Student: What is the target, and where does the binder sit?

Tutor: It is a NIPSNAP domain-containing protein from Hyphomicrobiales. The site is mostly helical, with oily side chains bordered by arginines and lysine. The binder is a 94-residue minibinder. Every structure and binding effect here is inferred by computation, not observed.

Student: The target reads: MYMRVTTFKVDPARLPELAQRVQDMKRLANVIPGLVSSHVAWRSDGHGTVVGIYESQERATAAVKRIQAMWGVMASLVTEAPRVDAYDVVAPMLAKD

The starting binder, our first template, reads: SSDEVAERKAAALLELVAEVFFDFEDDDDPDAEAAAERAYERAERDAREIGFDSDAELEAVRDLLEAFLSSDGEEPDADFLSKARERSQFLKAQ

This is the structural model for those sequences.
Amino acid sequence: MYMRVTTFKVDPARLPELAQRVQDMKRLANVIPGLVSSHVAWRSDGHGTVVGIYESQERATAAVKRIQAMWGVMASLVTEAPRVDAYDVVAPMLAKD
Amino acid sequence: SSDEVAERKAAALLELVAEVFFDFEDDDDPDAEAAAERAYERAERDAREIGFDSDAELEAVRDLLEAFLSSDGEEPDADFLSKARERSQFLKAQ
């Protein structure tokens, strides 16, 4: 497992547009090879985070250009270039069923 | 409102161009130049279907796809984001 954490910022006045754009991006996210889970969250001050978990580092590296294309769709909303932090060790905290 | 409609239309186009790029990334054709030409033709066709059919609009669509195709995968890619923002603003204003 490999984790990518992307932080971003939008103008708080445009959060309704962000919410709509996120719904529209689900189609692209669902076809990224090796993406296991993805969650986006944001605050009322416009700061947000995307957490993506990939099967492997190889899968995450291969997804980078697709992820950048998705940020291109978001480019009119973000106020600065999104910042990525990556983690090569992922420990699940919840028991499996 | 007309601003909301223009915003959604421009966003829909960017999504279509991104989808063309996703399909290009899955294209197994060893002739990359031919695969890219098919991608440009599809992007222009899809743009026309949603109402972007002027020469300037179609040039902006080609420029967006070229930015996706030519990205080197660096993160963050501020130059790519700047191009995408500029072309989105142009398309919204049309």

Each round changes the template, the best design so far. Does swapping binder Glu25 to Asp favour binding or disfavour it?

Tutor: The predictions strongly disfavour it. Glu25, in helix 1, lies against the target's Arg66. Asp keeps the charge with less reach, which may matter, but the variant has no reliable pose to inspect.

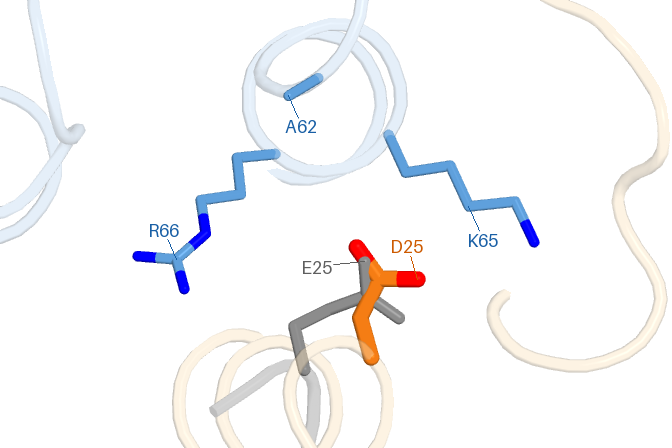
Glu25 to Asp near target Ala62, Lys65 and Arg66, with the old side chain gray, the new orange and target residues blue. These views use one predicted model apiece and draw its polar contacts as dashes; the text counts only contacts that most of the models share.

Student: Does the Glu15 to Leu variant hold the target more tightly?

Tutor: Seemingly yes, in the model. In helix 1, Glu15 forms a salt bridge with the target's Arg27 but sits near the like-charged Asp24. Leu gives up that bridge and nestles against the target's Asp24, Met25, Arg27 and Leu28. Less repulsion and more oily contact probably outweigh the loss. Leu15 joins the template.

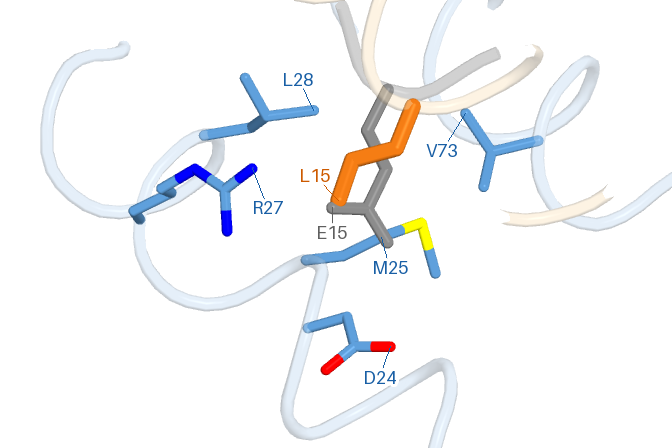
Glu15 to Leu among target Asp24, Met25, Arg27, Leu28 and Val73.

Student: Do Ala11 to Asp and Phe80 to Asp together impair binding?

Tutor: Yes, predicted binding is badly impaired. Asp11, in helix 1, gains a salt bridge to the target's Arg21, but binder Glu7 loses its own. In helix 4, Phe80 covers the target's Gln68 and Gly72, while Asp makes no lasting contact. Either swap could be responsible.

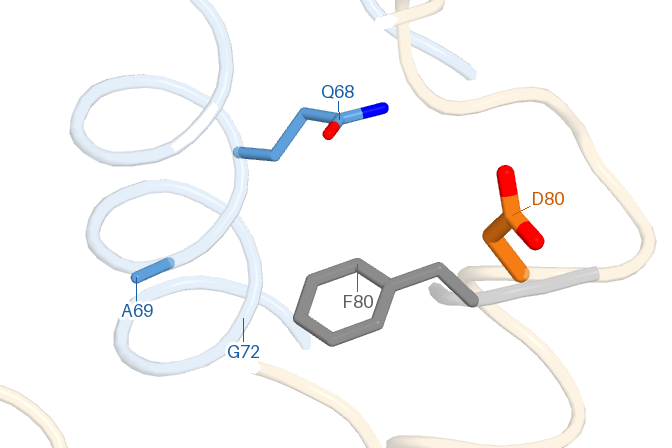
Phe80 to Asp beside target Gln68, Ala69 and Gly72.

Student: Does Ser88 to His improve binding?

Tutor: Yes, by prediction. Ser88, in helix 4, only grazes the target's Ser76. The larger His rests against it, and binder Glu7 gains a hydrogen bond to the same serine. The ring plausibly fills a gap, and the template takes it.

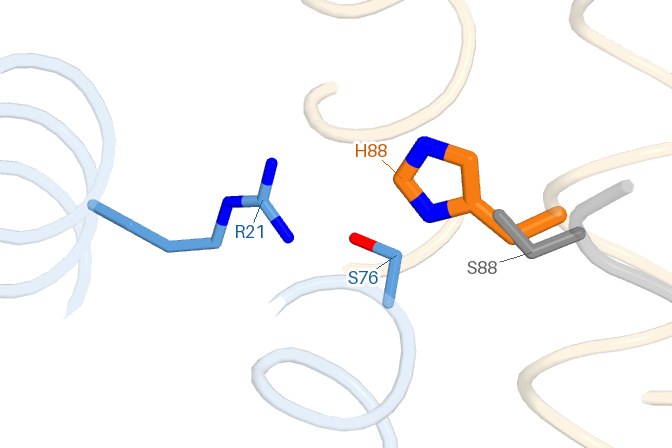
Ser88 to His near target Arg21 and Ser76.

Student: What's the effect of Phe22 to Leu with Asp26 to Glu?

Tutor: Negative, and the computed drop is large. Phe22, in helix 1, spans the target's Leu28, Val31, Ile32, Arg66 and Met70; Leu reaches only Arg66. Glu26 preserves Asp26's salt bridge to that arginine. I suspect the uncovered oily patch, though this pair cannot settle it.

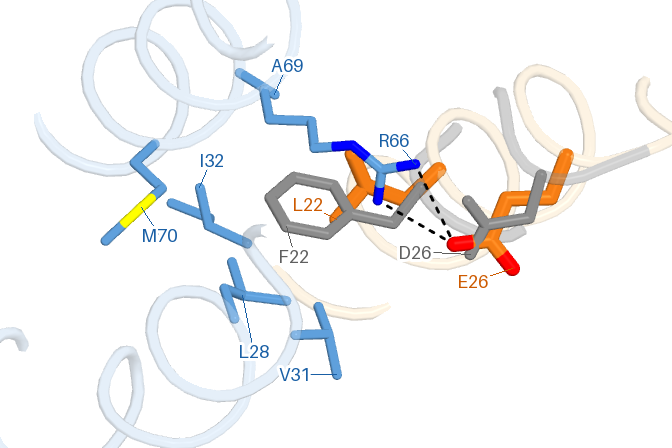
Phe22 to Leu and Asp26 to Glu, with target Leu28, Val31, Ile32, Arg66 and Met70.

Student: Does Leu81 to Asn favour binding or disfavour it?

Tutor: The model heavily disfavours it. Leu81, in helix 4, fits against the target's Trp71 and Ala81. Asn is similar in size but polar, and merely brushes the surface, suggesting this spot needs a hydrophobic side chain.

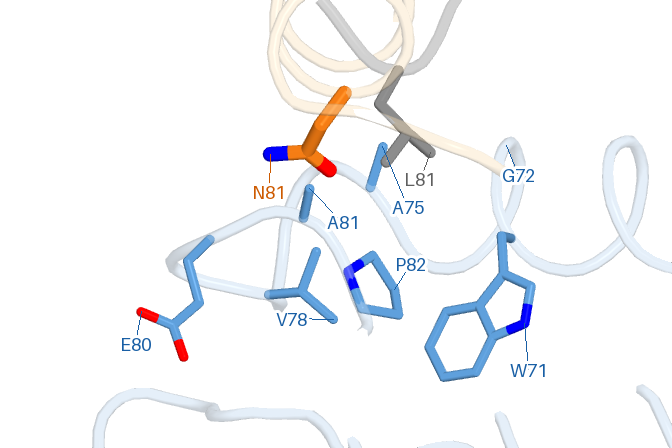
Leu81 to Asn near target Trp71, Ala75, Glu80 and Ala81.

Student: Does the His88 to Phe variant grip more tightly?

Tutor: Seemingly not; its predicted grip stays similar. Phe also leans on the target's Ser76, although binder Glu7 loses its hydrogen bond there. Ring bulk may matter more than that bond. His stays.

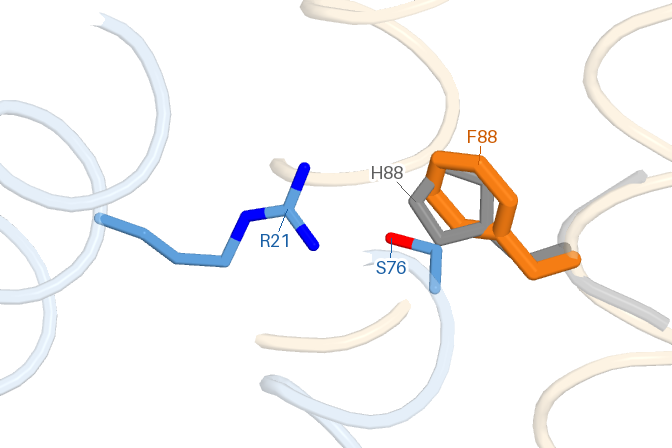
His88 to Phe near target Arg21 and Ser76.

Student: Does Pro76 to Lys impair binding?

Tutor: Yes, severely, in the predictions. This loop proline only skims the target's Ala81 and Pro82, and Lys finds no stable partner. So little contact hardly explains the drop; perhaps proline's rigidity shapes the loop.

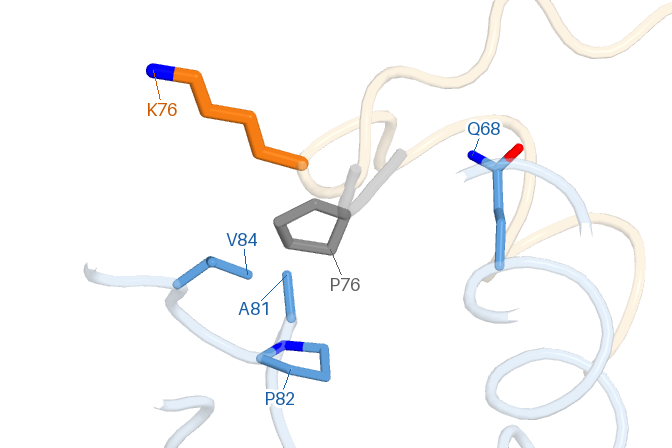
Pro76 to Lys near target Gln68, Ala81, Pro82 and Val84.

Student: Do Glu7 to Gln and Glu75 to Asp improve binding?

Tutor: No, they make modelled binding much worse. Glu7, in helix 1, pairs with the target's Arg14 and Arg21, which neutral Gln no longer does. Glu75, in the loop, pairs with the target's Arg4 and touches Val64, Ile67 and Val84; the shorter Asp loses all of this. The blame cannot be divided.

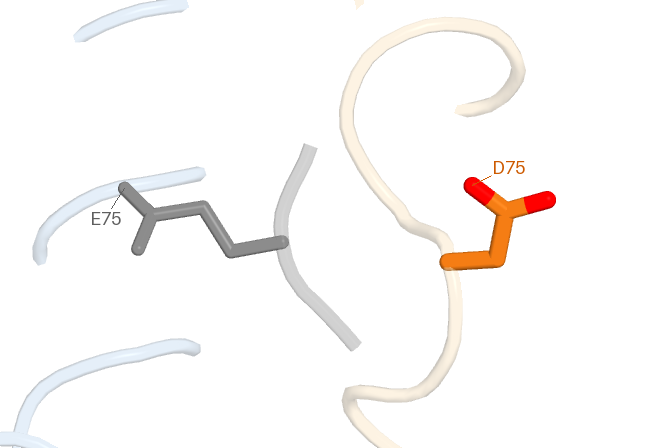
Glu75 to Asp, with the old binder laid onto the new pose and no target residue close enough to draw.

Student: What's the effect of Glu75 to Leu alone?

Tutor: Sharply negative, as computed. No trustworthy pose emerges, so the new contacts are unknown. Leu cannot pair with the target's Arg4, and together with the Asp variant this hints that both charge and reach matter.

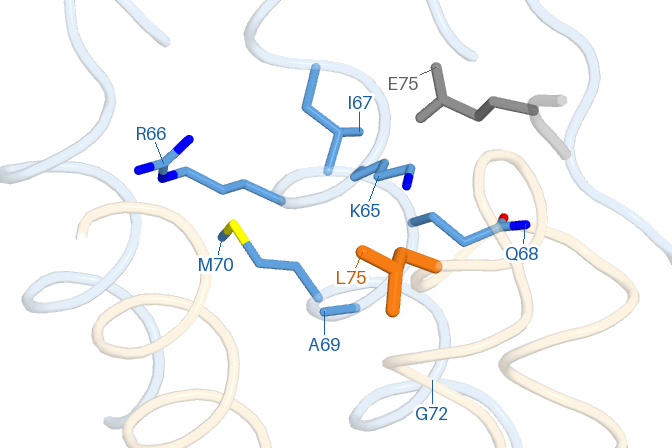
Glu75 to Leu, laid onto the earlier design's pose, near target Lys65, Ile67 and Gln68.

Student: Do Asp26 to Gln and Phe80 to Gln favour binding or disfavour it?

Tutor: They are predicted to disfavour it. Gln26 trades the salt bridge with the target's Arg66 for a hydrogen bond to Val31's backbone. Gln80 keeps only a faint touch on the target's Gln68, leaving Ala69 and Gly72, where the ring lay. Either loss could count.

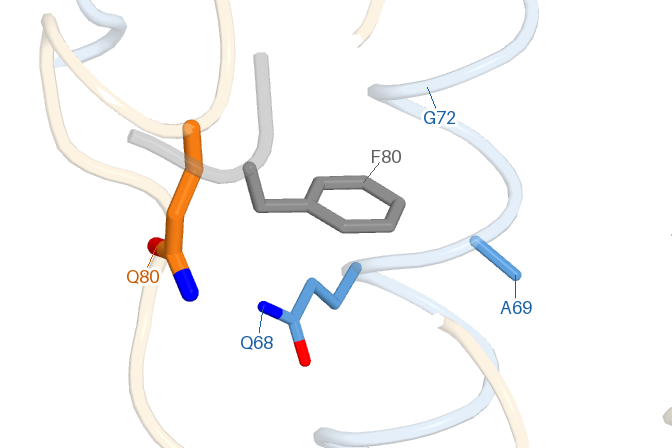
Phe80 to Gln beside target Gln68, Ala69 and Gly72.

Student: With Ile50 to Leu and Arg87 to Thr, does the binder hold on more tightly?

Tutor: Seemingly yes, the model says. Neither position, in helices 2 and 4 respectively, keeps contact with the target before or after, so contacts don't explain the gain. Both swaps enter the template, with neither singled out.

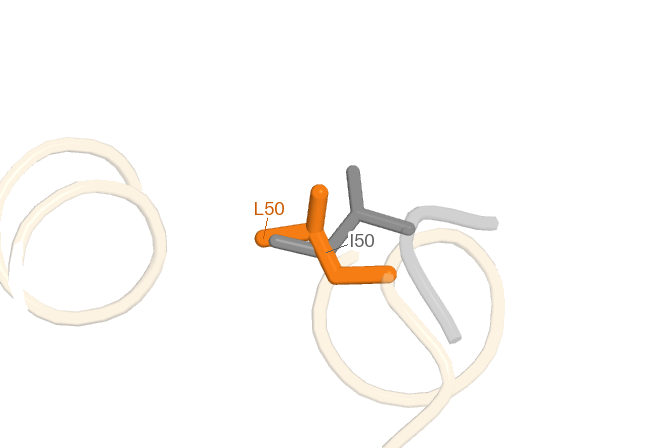
Ile50 to Leu, with no target residue close enough to draw.

Student: Do Phe22 to His and Glu75 to Ile impair binding?

Tutor: Yes, expected binding suffers greatly. His22 adds hydrogen bonding with the target's Arg66 but lets go of Val31 and Ile32. Ile75 touches the target's Val64 and Ile67 without the Arg4 salt bridge. Each swap may be offering the wrong chemistry: polar for an oily patch, oily for a charge.

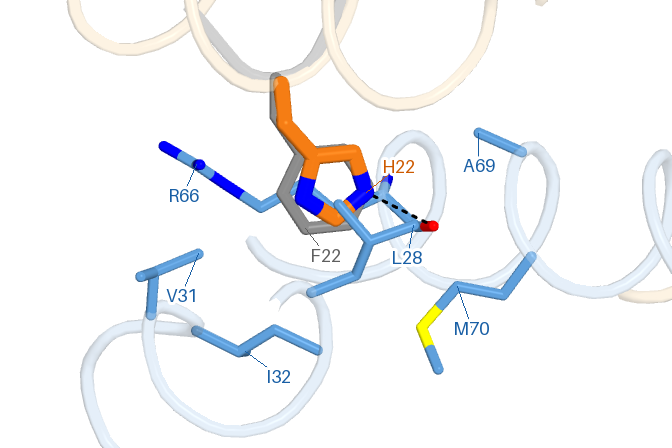
Phe22 to His among target Leu28, Val31, Ile32, Arg66 and Met70.

Student: Do Ala18 to Phe and Asp26 to Glu improve binding?

Tutor: No, predicted binding worsens. Ala18, in helix 1, scarcely meets the target, whereas Phe presses on its Ala69, Gly72 and Val73. Glu26 keeps the salt bridge. However, binder Phe21 loses the target's Ala69, and Phe22 loses Ile32 and Met70. The new ring may crowd its neighbours, though Glu26 could contribute.

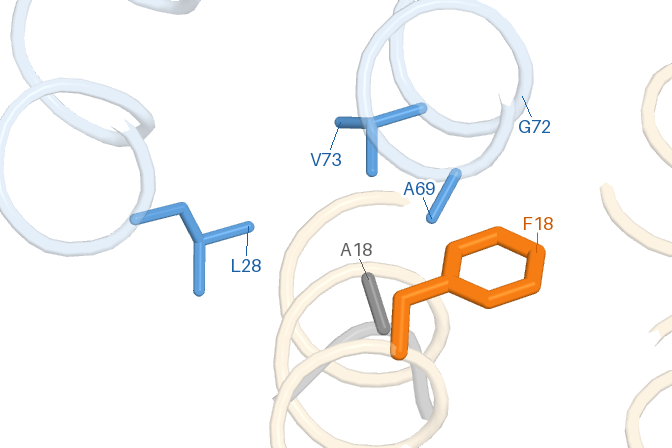
Ala18 to Phe near target Leu28, Ala69, Gly72 and Val73.

Student: What does Glu59 to Arg do?

Tutor: Neutral, by prediction. Neither side chain at this helix 3 position engages the target, which probably explains why reversing the charge matters so little. The template is unchanged.

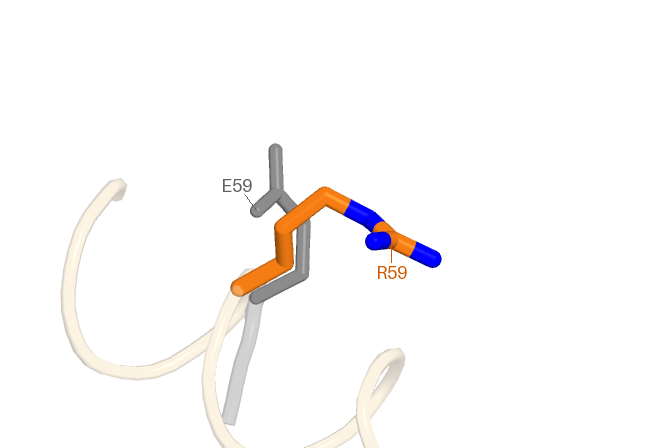
Glu59 to Arg, with no target residue close enough to draw.

Student: Does Phe22 to Leu by itself favour binding or disfavour it?

Tutor: It disfavours it, as modelled. Leu keeps the target's Leu28 and Arg66 but misses Val31, Ile32 and Met70, and binder Glu25 loses Arg66. With the swap isolated, it appears that oiliness is not enough without the ring's breadth.

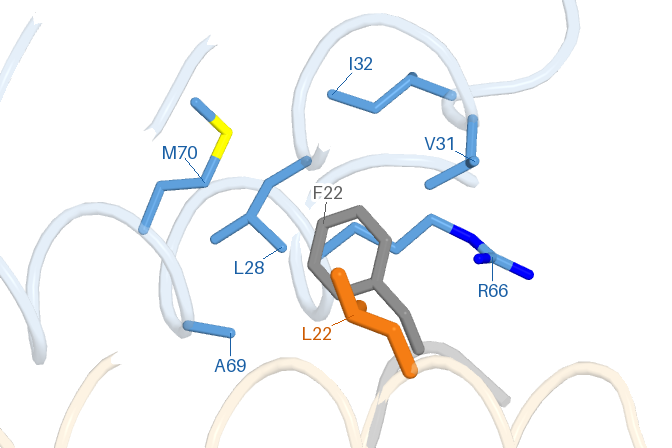
Phe22 to Leu among target Leu28, Val31, Ile32, Arg66 and Met70.

Student: Does the Phe21 to Val variant hold on more tightly?

Tutor: Seemingly not; the computed grip is similar. In helix 1, Val meets the target's Lys65 and Ala69 just as Phe does, so a ring looks dispensable here. Binder Glu75 loses its bridge to the target's Arg4 at no evident net cost, so that bridge may not be Glu75's whole role. Phe21 stays.

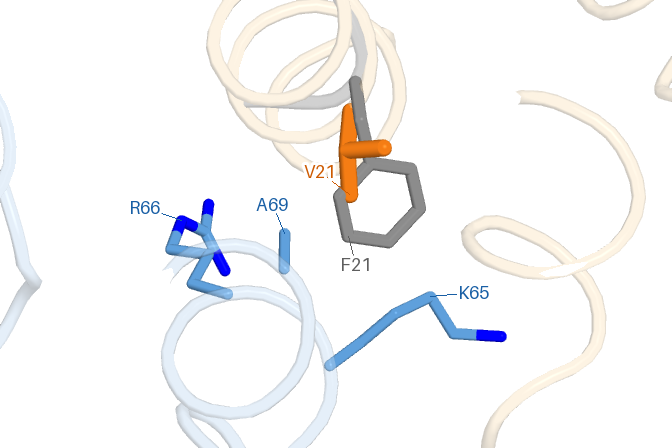
Phe21 to Val beside target Lys65, Arg66 and Ala69.

Student: Does Phe90 to Ile impair binding?

Tutor: No, predicted binding is left intact. This helix 4 position has no sustained target contact with either residue, and the swap is not carried forward.

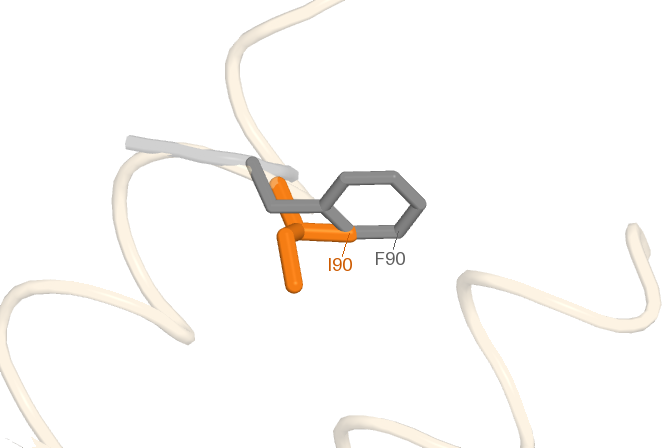
Phe90 to Ile, with no target residue close enough to draw.

Student: Which design comes out best?

Tutor: The one combining Glu15 to Leu, Ser88 to His, Ile50 to Leu and Arg87 to Thr. It is predicted to bind far better than the start, with a confidently modelled interface.

Its sequence is: SSDEVAERKAAALLLLVAEVFFDFEDDDDPDAEAAAERAYERAERDARELGFDSDAELEAVRDLLEAFLSSDGEEPDADFLSKARETHQFLKAQ

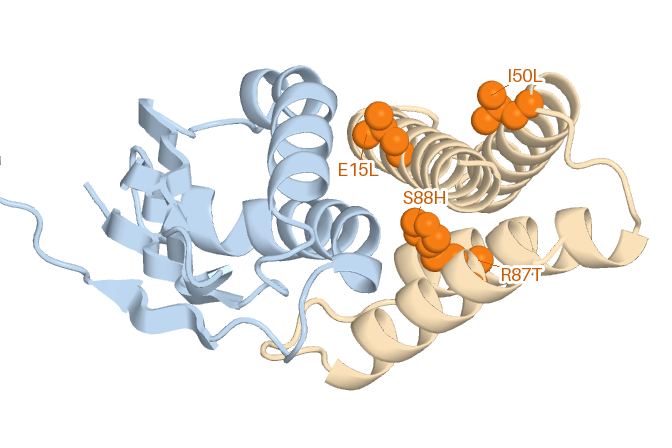
The final complex, with the target pale blue, the binder pale orange and side chains that differ from the start as orange spheres.

Student: So what does this target want from a binder?

Tutor: The predictions favour hydrophobic anchors flanked by acids. The anchors are a broad aromatic ring at binder position 22, over the target's Leu28, Val31, Ile32 and Met70, and leucines at 15 and 81, the latter against the target's Trp71. A ring at 88, His or Phe, suits the target's Ser76. Phe80 looks worth keeping, though it only changes alongside other swaps.

Among the binder's acids, the predictions favour Glu25 by the target's Arg66 and Glu75 by Arg4. With less certainty, they support Asp26 by the target's Arg66 and Glu7 by Arg14 and Arg21. They also favour keeping the binder's Pro76, while positions 21, 59 and 90 tolerate the swaps tried.

They argue against shortening Glu25, replacing Glu75, shrinking Phe22, putting polar residues at the oily anchors and placing an acid beside the target's Asp24. Bulk at binder position 18 is suspect too, since new contacts there come with the loss of established ones.